Side-chain requirements of a minibinder against PurS

The target is the phosphoribosylformylglycinamidine synthase subunit PurS, from the TACK group: MYVVEVVITNKRGVRDPEGETIHKELIGRRGYTNVKDVRSGKYLEFLVYSQTPEEALNYVKDICHKLRIYNPVVHDIKVRLSA

The starting design is an 81-residue minibinder: SLRELVKEATTGGLMDKSYSEIFRELLLEFVDKGEEFTEENLKKLISKFREVAKSKGLTFNVEMYASYLEAIFKELAKAAQ

Predicted structure:
């Protein structure tokens, strides 16, 4: 059994109000001005039965694509195995 | 077809359905009328989206969903070329 991590964020150019609030209201207002940008998103962990880690990774990628866990027009997605 | 692209681009399990139904309806009406993909028409579409969302009491993340609509409009414009 493998753990597959998925991070879904808005594409560049799409507004991310939560990231903007963290960046401007929390960080910027308190003097942390070296942070150029903050992006927020959704984190998902998939616990997957498979024979190999590559099989688990591909299985989760297929789920995300076919079941539209994200929207490729407006989202970026990162899929990786957990340590 | 542009109609199918609208359906594809407005479908997703993580998008707020109340917002996505609004811009799906607006985009389908737009493409069905054969309107040109111009910056002026984008601004009108965004303005109408904000009006409909306001009338339904939808305020949470409305500007993020307006940005989604803009991104989808631009993808449709590319497909129409």
């Amino acid at each position: 059994m493998y753990v597959v991590e998925v991070v879904i964020t808005n594409k560049r150019g799409v507004r991310d109000p939560e990231g903007e609030t963290i960046h401007k209201e929390l960080i910027g207002r308190r003097g942390y001005t070296n942070v150029k940008d903050v992006r927020s998103g959704k984190y998902l962990e998939f616990l997957v039965y498979s024979q190999t880690p590559e099989e688990a990774l591909n299985y989760v990628k297929d789920i995300c694509h076919k079941l539209r866990i994200y929207n490729p027009v407006v989202h970026d997605i990162k899929v990786r195995l957990s340590a | 077809s542009l109609r199918e692209l609208v359906k594809e681009a407005t479908t997703g399990g993580l998008m707020d359905k109340s917002y996505s139904e609004i811009f799906r309806e607006l985009l389908l009406e737009f493409v069905d009328k054969g309107e040109e993909f111009t910056e002026e028409n984008l601004k009108k579409l965004i303005s109408k989206f904000r009006e409909v969302a306001k009338s339904k009491g939808l305020t949470f993340n409305v500007e993020m969903y307006a940005s989604y609509l803009e991104a989808i409009f631009k993808e449709l414009a590319k497909a129409a070329q």

The site on PurS comprises loop residues G13, V14, R15, R68, I69, N71, V73 and V74, strand residues I8, N10, K42 and H75, and helical residues P17, E18, T21 and L67. The binder meets it with the end of helix 1, the following loop and helix 4. All structures and outcomes described here are model predictions, and none has been tested by experiment.

Step 1. The S67->L/A71->S mutant should bind far less avidly than the starting design. In binder helix 4, S67 rests against target V14 and R15, while A71 grazes V14, V73 and V74. The mutant has no reliable placement on the target. Leucine may crowd the loop, or serine may suit the valines poorly, but the effects cannot be separated.

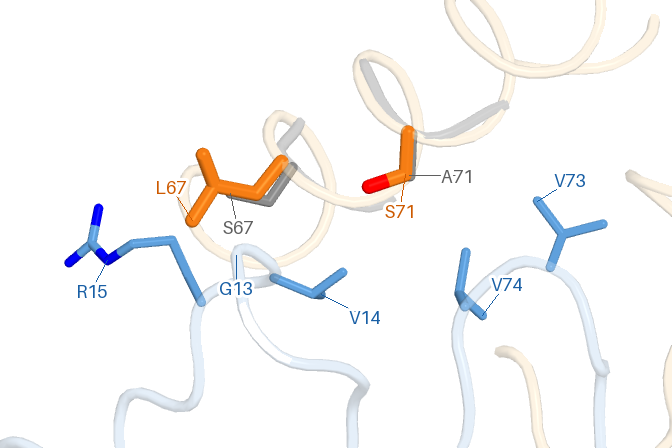
S67->L/A71->S overlaid on the earlier pose near target V14, R15, V73 and V74, with old side chains gray, new ones orange and target residues blue. In every panel, a dashed line is a polar contact in that particular model; the text goes by what most predictions agree on, which may be fewer bonds.

Step 2. With T11->W/Y68->L on the binder, predicted binding falls sharply. Loop residue T11 makes a backbone hydrogen bond to target R68. Y68, in helix 4, hydrogen-bonds to target N10 and H75 and packs against N10, V14 and V74. No dependable pose remains, possibly because leucine cannot make the tyrosine's polar contacts, although the bulky tryptophan may contribute.

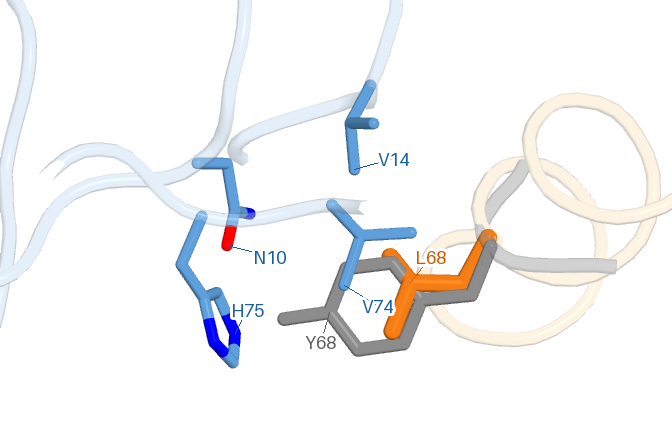
Y68->L beside target N10, V14, V74 and H75.

Step 3. G12->Y/A71->I is predicted to be unfavorable for binding. Binder G12, in the loop, only brushes target R68, and A71 lies lightly against the valines. Both mutations add bulk close to the target, which may be why the model cannot place the mutant with confidence.

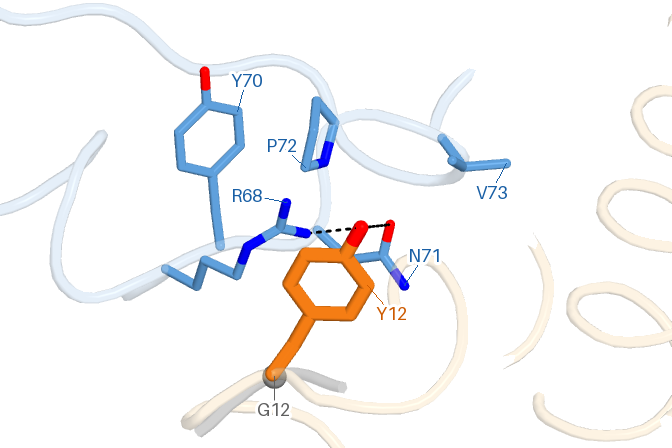
G12->Y near target R68, N71 and V73.

Step 4. With T11->D/M64->L in place, the binder is expected to bind worse. D11 trades the backbone hydrogen bond to target R68 for a salt bridge. In helix 4, M64 lies across target R15 and P17, whereas the shorter, branched leucine reaches only P17, and binder S67 loses contact with V14. The new charge pair apparently does not repay these losses.

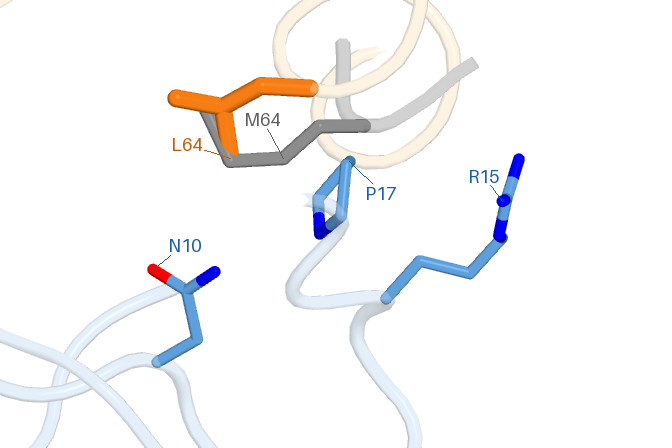
M64->L with target N10, R15 and P17.

Step 5. The A9->V/L14->F mutant should bind about as avidly as the best design so far, which is still the starting design. V9, in helix 1, keeps the backbone hydrogen bond to target N71 and adds packing on V73. F14, in the loop, retains target K42 and also reaches I69. Binder T11 loses its hydrogen bond to R68, perhaps offsetting the added packing, and the pair is not kept.

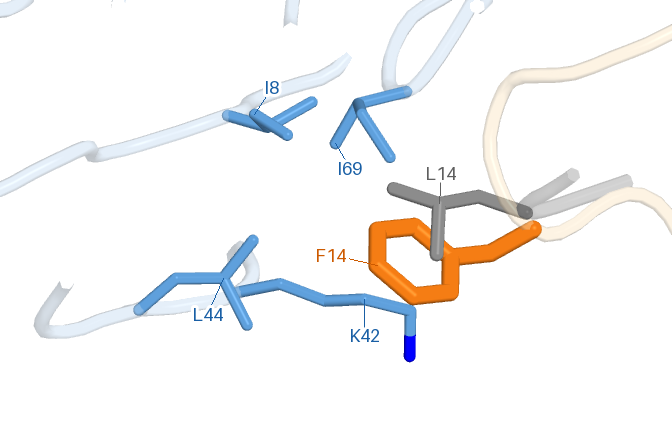
L14->F among target I8, K42, L44 and I69.

Step 6. L14->I on the binder lowers predicted binding. Leucine packs against target K42, and isoleucine touches I8 and H75 as well, so the contacts do not explain the decline. Branching next to the backbone may suit this loop poorly.

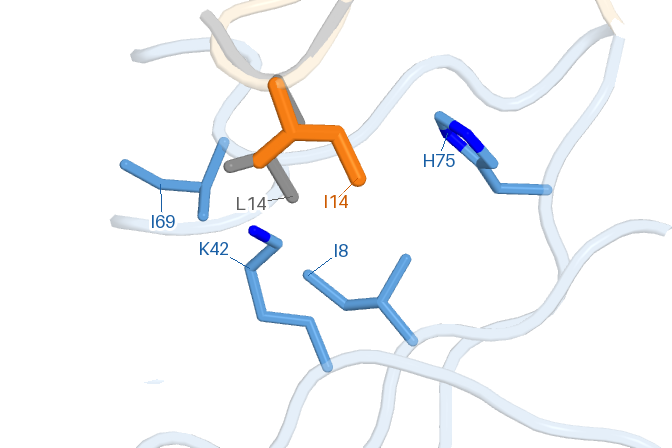
L14->I among target I8, K42, I69 and H75.

Step 7. E75->P is predicted to be strongly unfavorable for binding. Binder E75 packs on target V73 from helix 4, and the mutant has no trustworthy pose. Proline lacks the amide hydrogen needed within a helix, so it probably distorts a main binding element.

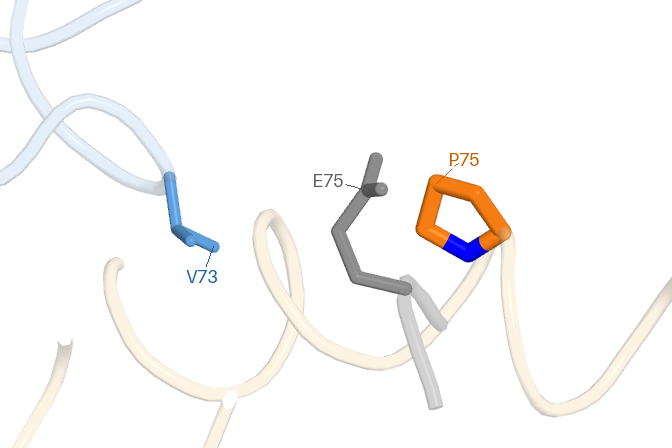
E75->P overlaid on the earlier pose beside target V73.

Step 8. With Y68->L/A71->K in place, the binder is expected to bind far worse. The tyrosine's hydrogen bonds to target N10 and H75 are again removed, and a long, charged side chain replaces the alanine facing V14, V73 and V74. Either change could account for the lack of a credible pose.

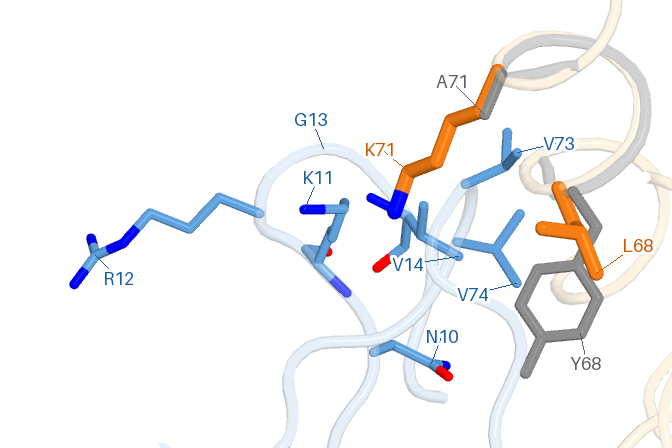
Y68->L/A71->K overlaid on the earlier pose near target N10, V14, V73 and V74.

Step 9. The T10->H/S67->R mutant should bind far less avidly than the best design so far. T10, in helix 1, has only marginal contact with target N71, while S67 lies against V14 and R15. The mutant cannot be positioned reliably. An arginine beside target R15 could bring crowding and repulsion, though the histidine may also matter.

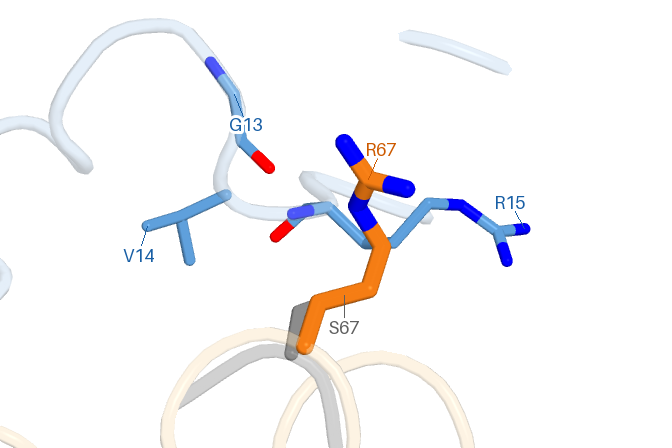
S67->R overlaid on the earlier pose beside target G13, V14 and R15.

Step 10. S67->D on the binder leaves predicted binding about level. Aspartate keeps the packing on target V14 and R15, and adds a salt bridge to R15 and a hydrogen bond to its backbone. Binder E63 also engages R15. However, binder R50 now lies near that like charge, T11 loses its bond to R68, and M15 leaves N71. Gains and losses seem to cancel, and serine stays.

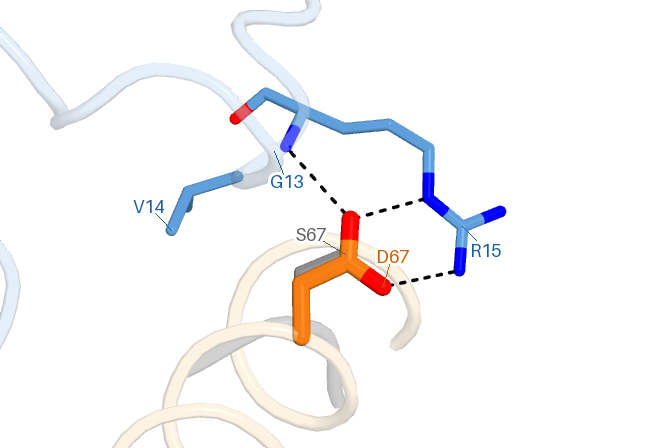
S67->D beside target G13, V14 and R15.

Step 11. L14->Y/M64->N is predicted to be unfavorable for binding. The mutations alter the binder's packing on target K42 and on R15 and P17, respectively, and no convincing pose results. Asparagine is probably too short and polar to replace methionine, but the tyrosine may share responsibility.

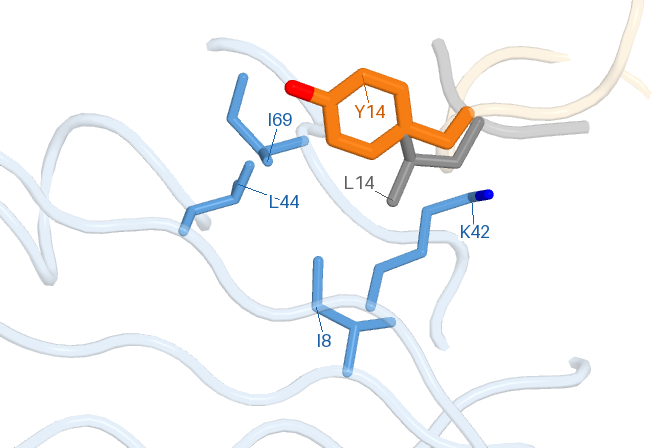
L14->Y among target I8, K42, L44 and I69.

Step 12. With G13->S/A79->E in place, the binder is expected to bind better, and this becomes the best design so far. Loop residue S13 preserves glycine's backbone-to-backbone hydrogen bond with target R68 and adds a bond from its hydroxyl to the same backbone. Position 79, in helix 4, makes no lasting target contact before or after. Serine thus supplies the visible change, though an indirect contribution from glutamate cannot be excluded.

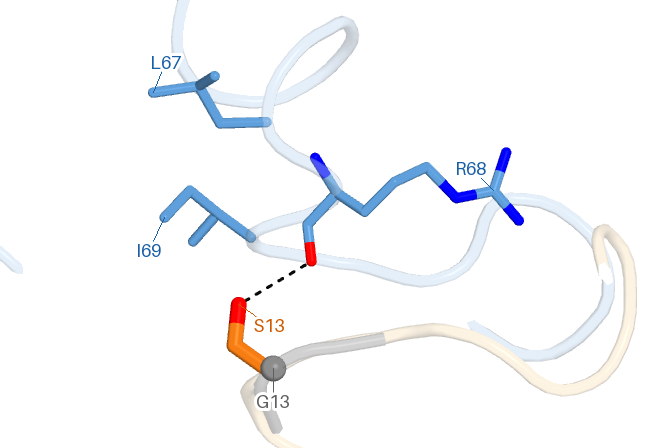
G13->S against target L67, R68 and I69.

Step 13. The Y68->I mutant should bind far less avidly than the new best design, and it has no reliable pose. This single mutation isolates the importance of the binder's tyrosine. Like leucine, isoleucine offers neither a flat ring for target V14 and V74 nor a hydroxyl for N10 and H75, which plausibly explains the losses with both.

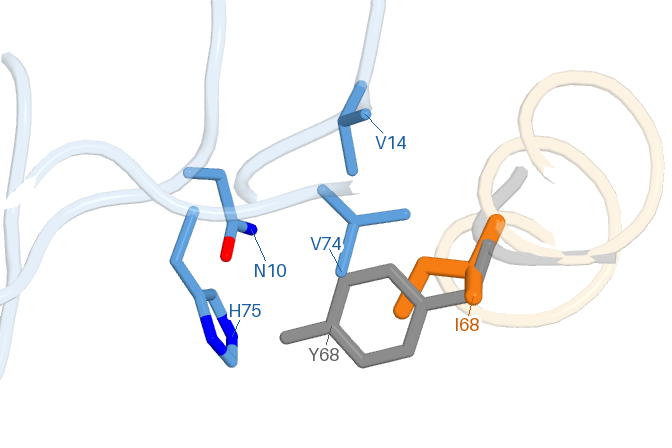
Y68->I beside target N10, V14, V74 and H75.

Step 14. A9->Y/E63->V on the binder raises predicted binding, and both mutations are carried forward. Y9 keeps the backbone bond to target N71 and packs on V73. In helix 4, V63 packs against target R15, which glutamate hardly touched, and binder I72 gains contact with V74. Broader nonpolar contact is a likely reason, but neither mutation is tested alone.

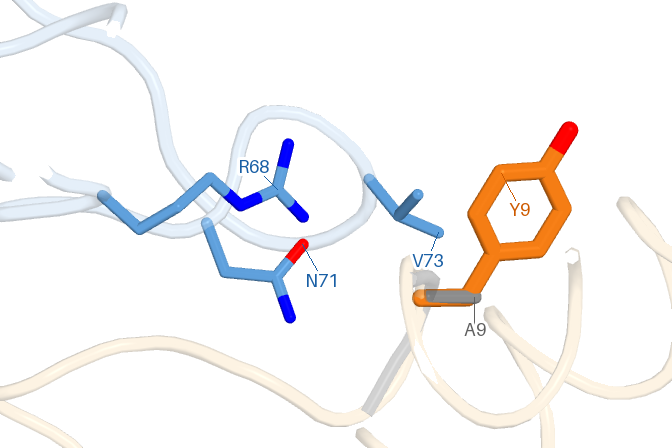
A9->Y near target R68, N71 and V73.

Step 15. S13->A/L14->E is predicted to be unfavorable for binding. A13 keeps the backbone bond with target R68 and packs on I69, but lacks the hydroxyl that in this design bonds to the I69 backbone. E14 gains a salt bridge to target K42 and a backbone bond with I69, yet loses leucine's current packing on I8. The lost hydroxyl, the charge beside nonpolar residues, or both may be responsible.

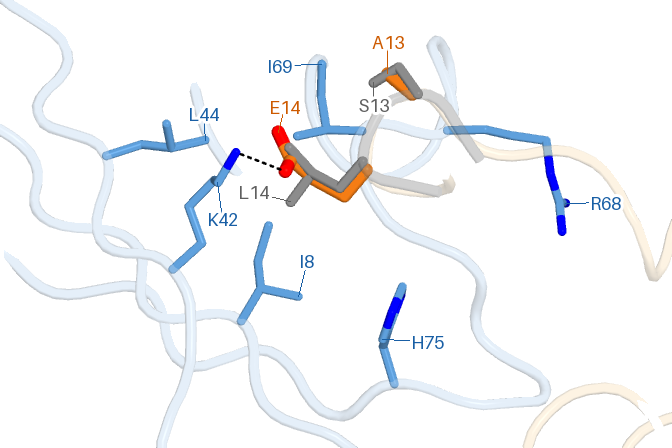
S13->A/L14->E near target I8, K42, R68 and I69.

Step 16. With M15->F in place, the binder is expected to bind better, and the mutation is retained. From the binder loop, methionine packs only on target N71, whereas phenylalanine also covers V74 and H75. Binder S13 shifts its hydrogen bond from the I69 backbone to that of L67, and L14 leaves I8. The broad, rigid ring appears to fill this surface more completely.

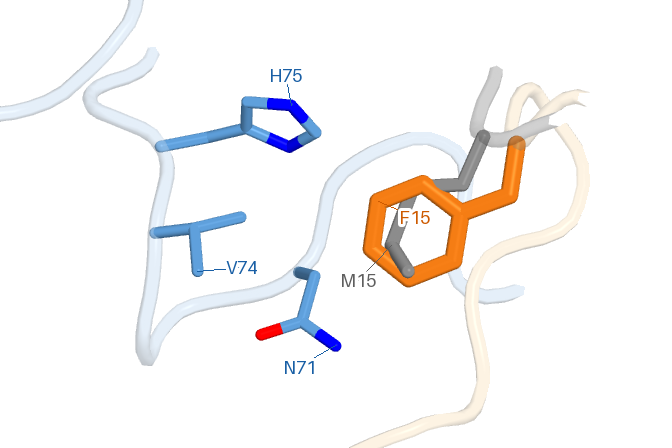
M15->F against target N71, V74 and H75.

Step 17. The S67->D mutant should bind more avidly than the best design so far, and it is adopted. Serine here already bonds to the backbone of target R15; aspartate keeps that bond, adds a salt bridge and packs on V14. Binder F60 gains contact with target P17 and E18, although R50 again approaches R15 and E8 loses its backbone bond to R68. The contrast with step 10 suggests that context matters, perhaps because the neighboring E63 is now uncharged or the binder loop is better anchored.

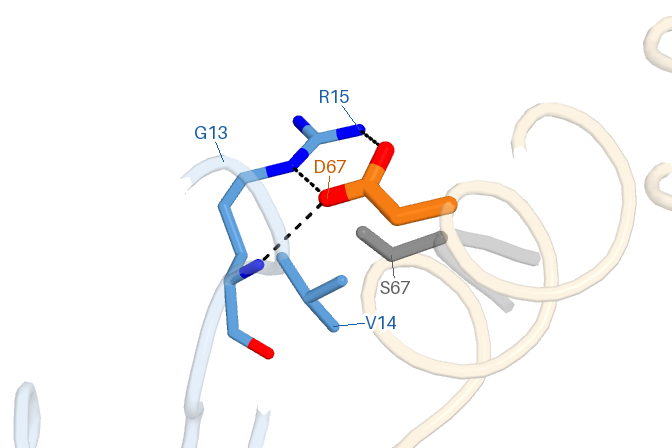
S67->D with target G13, V14 and R15.

The best design overall carries A9->Y/G13->S/M15->F/E63->V/S67->D/A79->E. It has a confidently modelled interface and is predicted to bind far better than the starting design.

Its sequence is: SLRELVKEYTTGSLFDKSYSEIFRELLLEFVDKGEEFTEENLKKLISKFREVAKSKGLTFNVVMYADYLEAIFKELAKEAQ

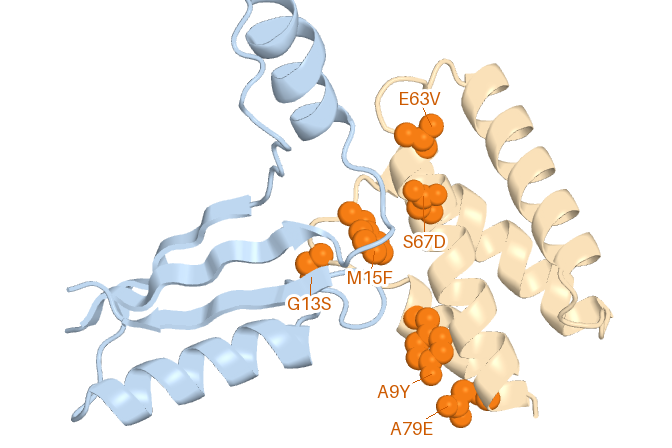
The final complex, with the target pale blue, the binder pale orange and side chains that differ from the start as orange spheres.

Against PurS, the predictions favor a tyrosine at binder position 68, packing on target V14 and V74 while hydrogen-bonding to N10 and H75. In the binder loop they favor phenylalanine at 15, over N71, V74 and H75, and leucine at 14, against K42. Around target R15 and P17, the preferred arrangement is methionine at 64 and, in the later design, aspartate at 67. Serine at 13 bonding to the target backbone, tyrosine at 9 over V73 and valine at 63 against R15 also belong to the favored set, though each is supported only as part of a pair.

The predictions disfavor aliphatic replacements for Y68, proline at 75 and isoleucine at 14. Paired mutations also caution against leucine or arginine at 67, shorter side chains at 64 and replacing A71. An added salt bridge does not by itself ensure better predicted binding; it appears most useful where the surrounding packing and hydrogen bonds are largely preserved.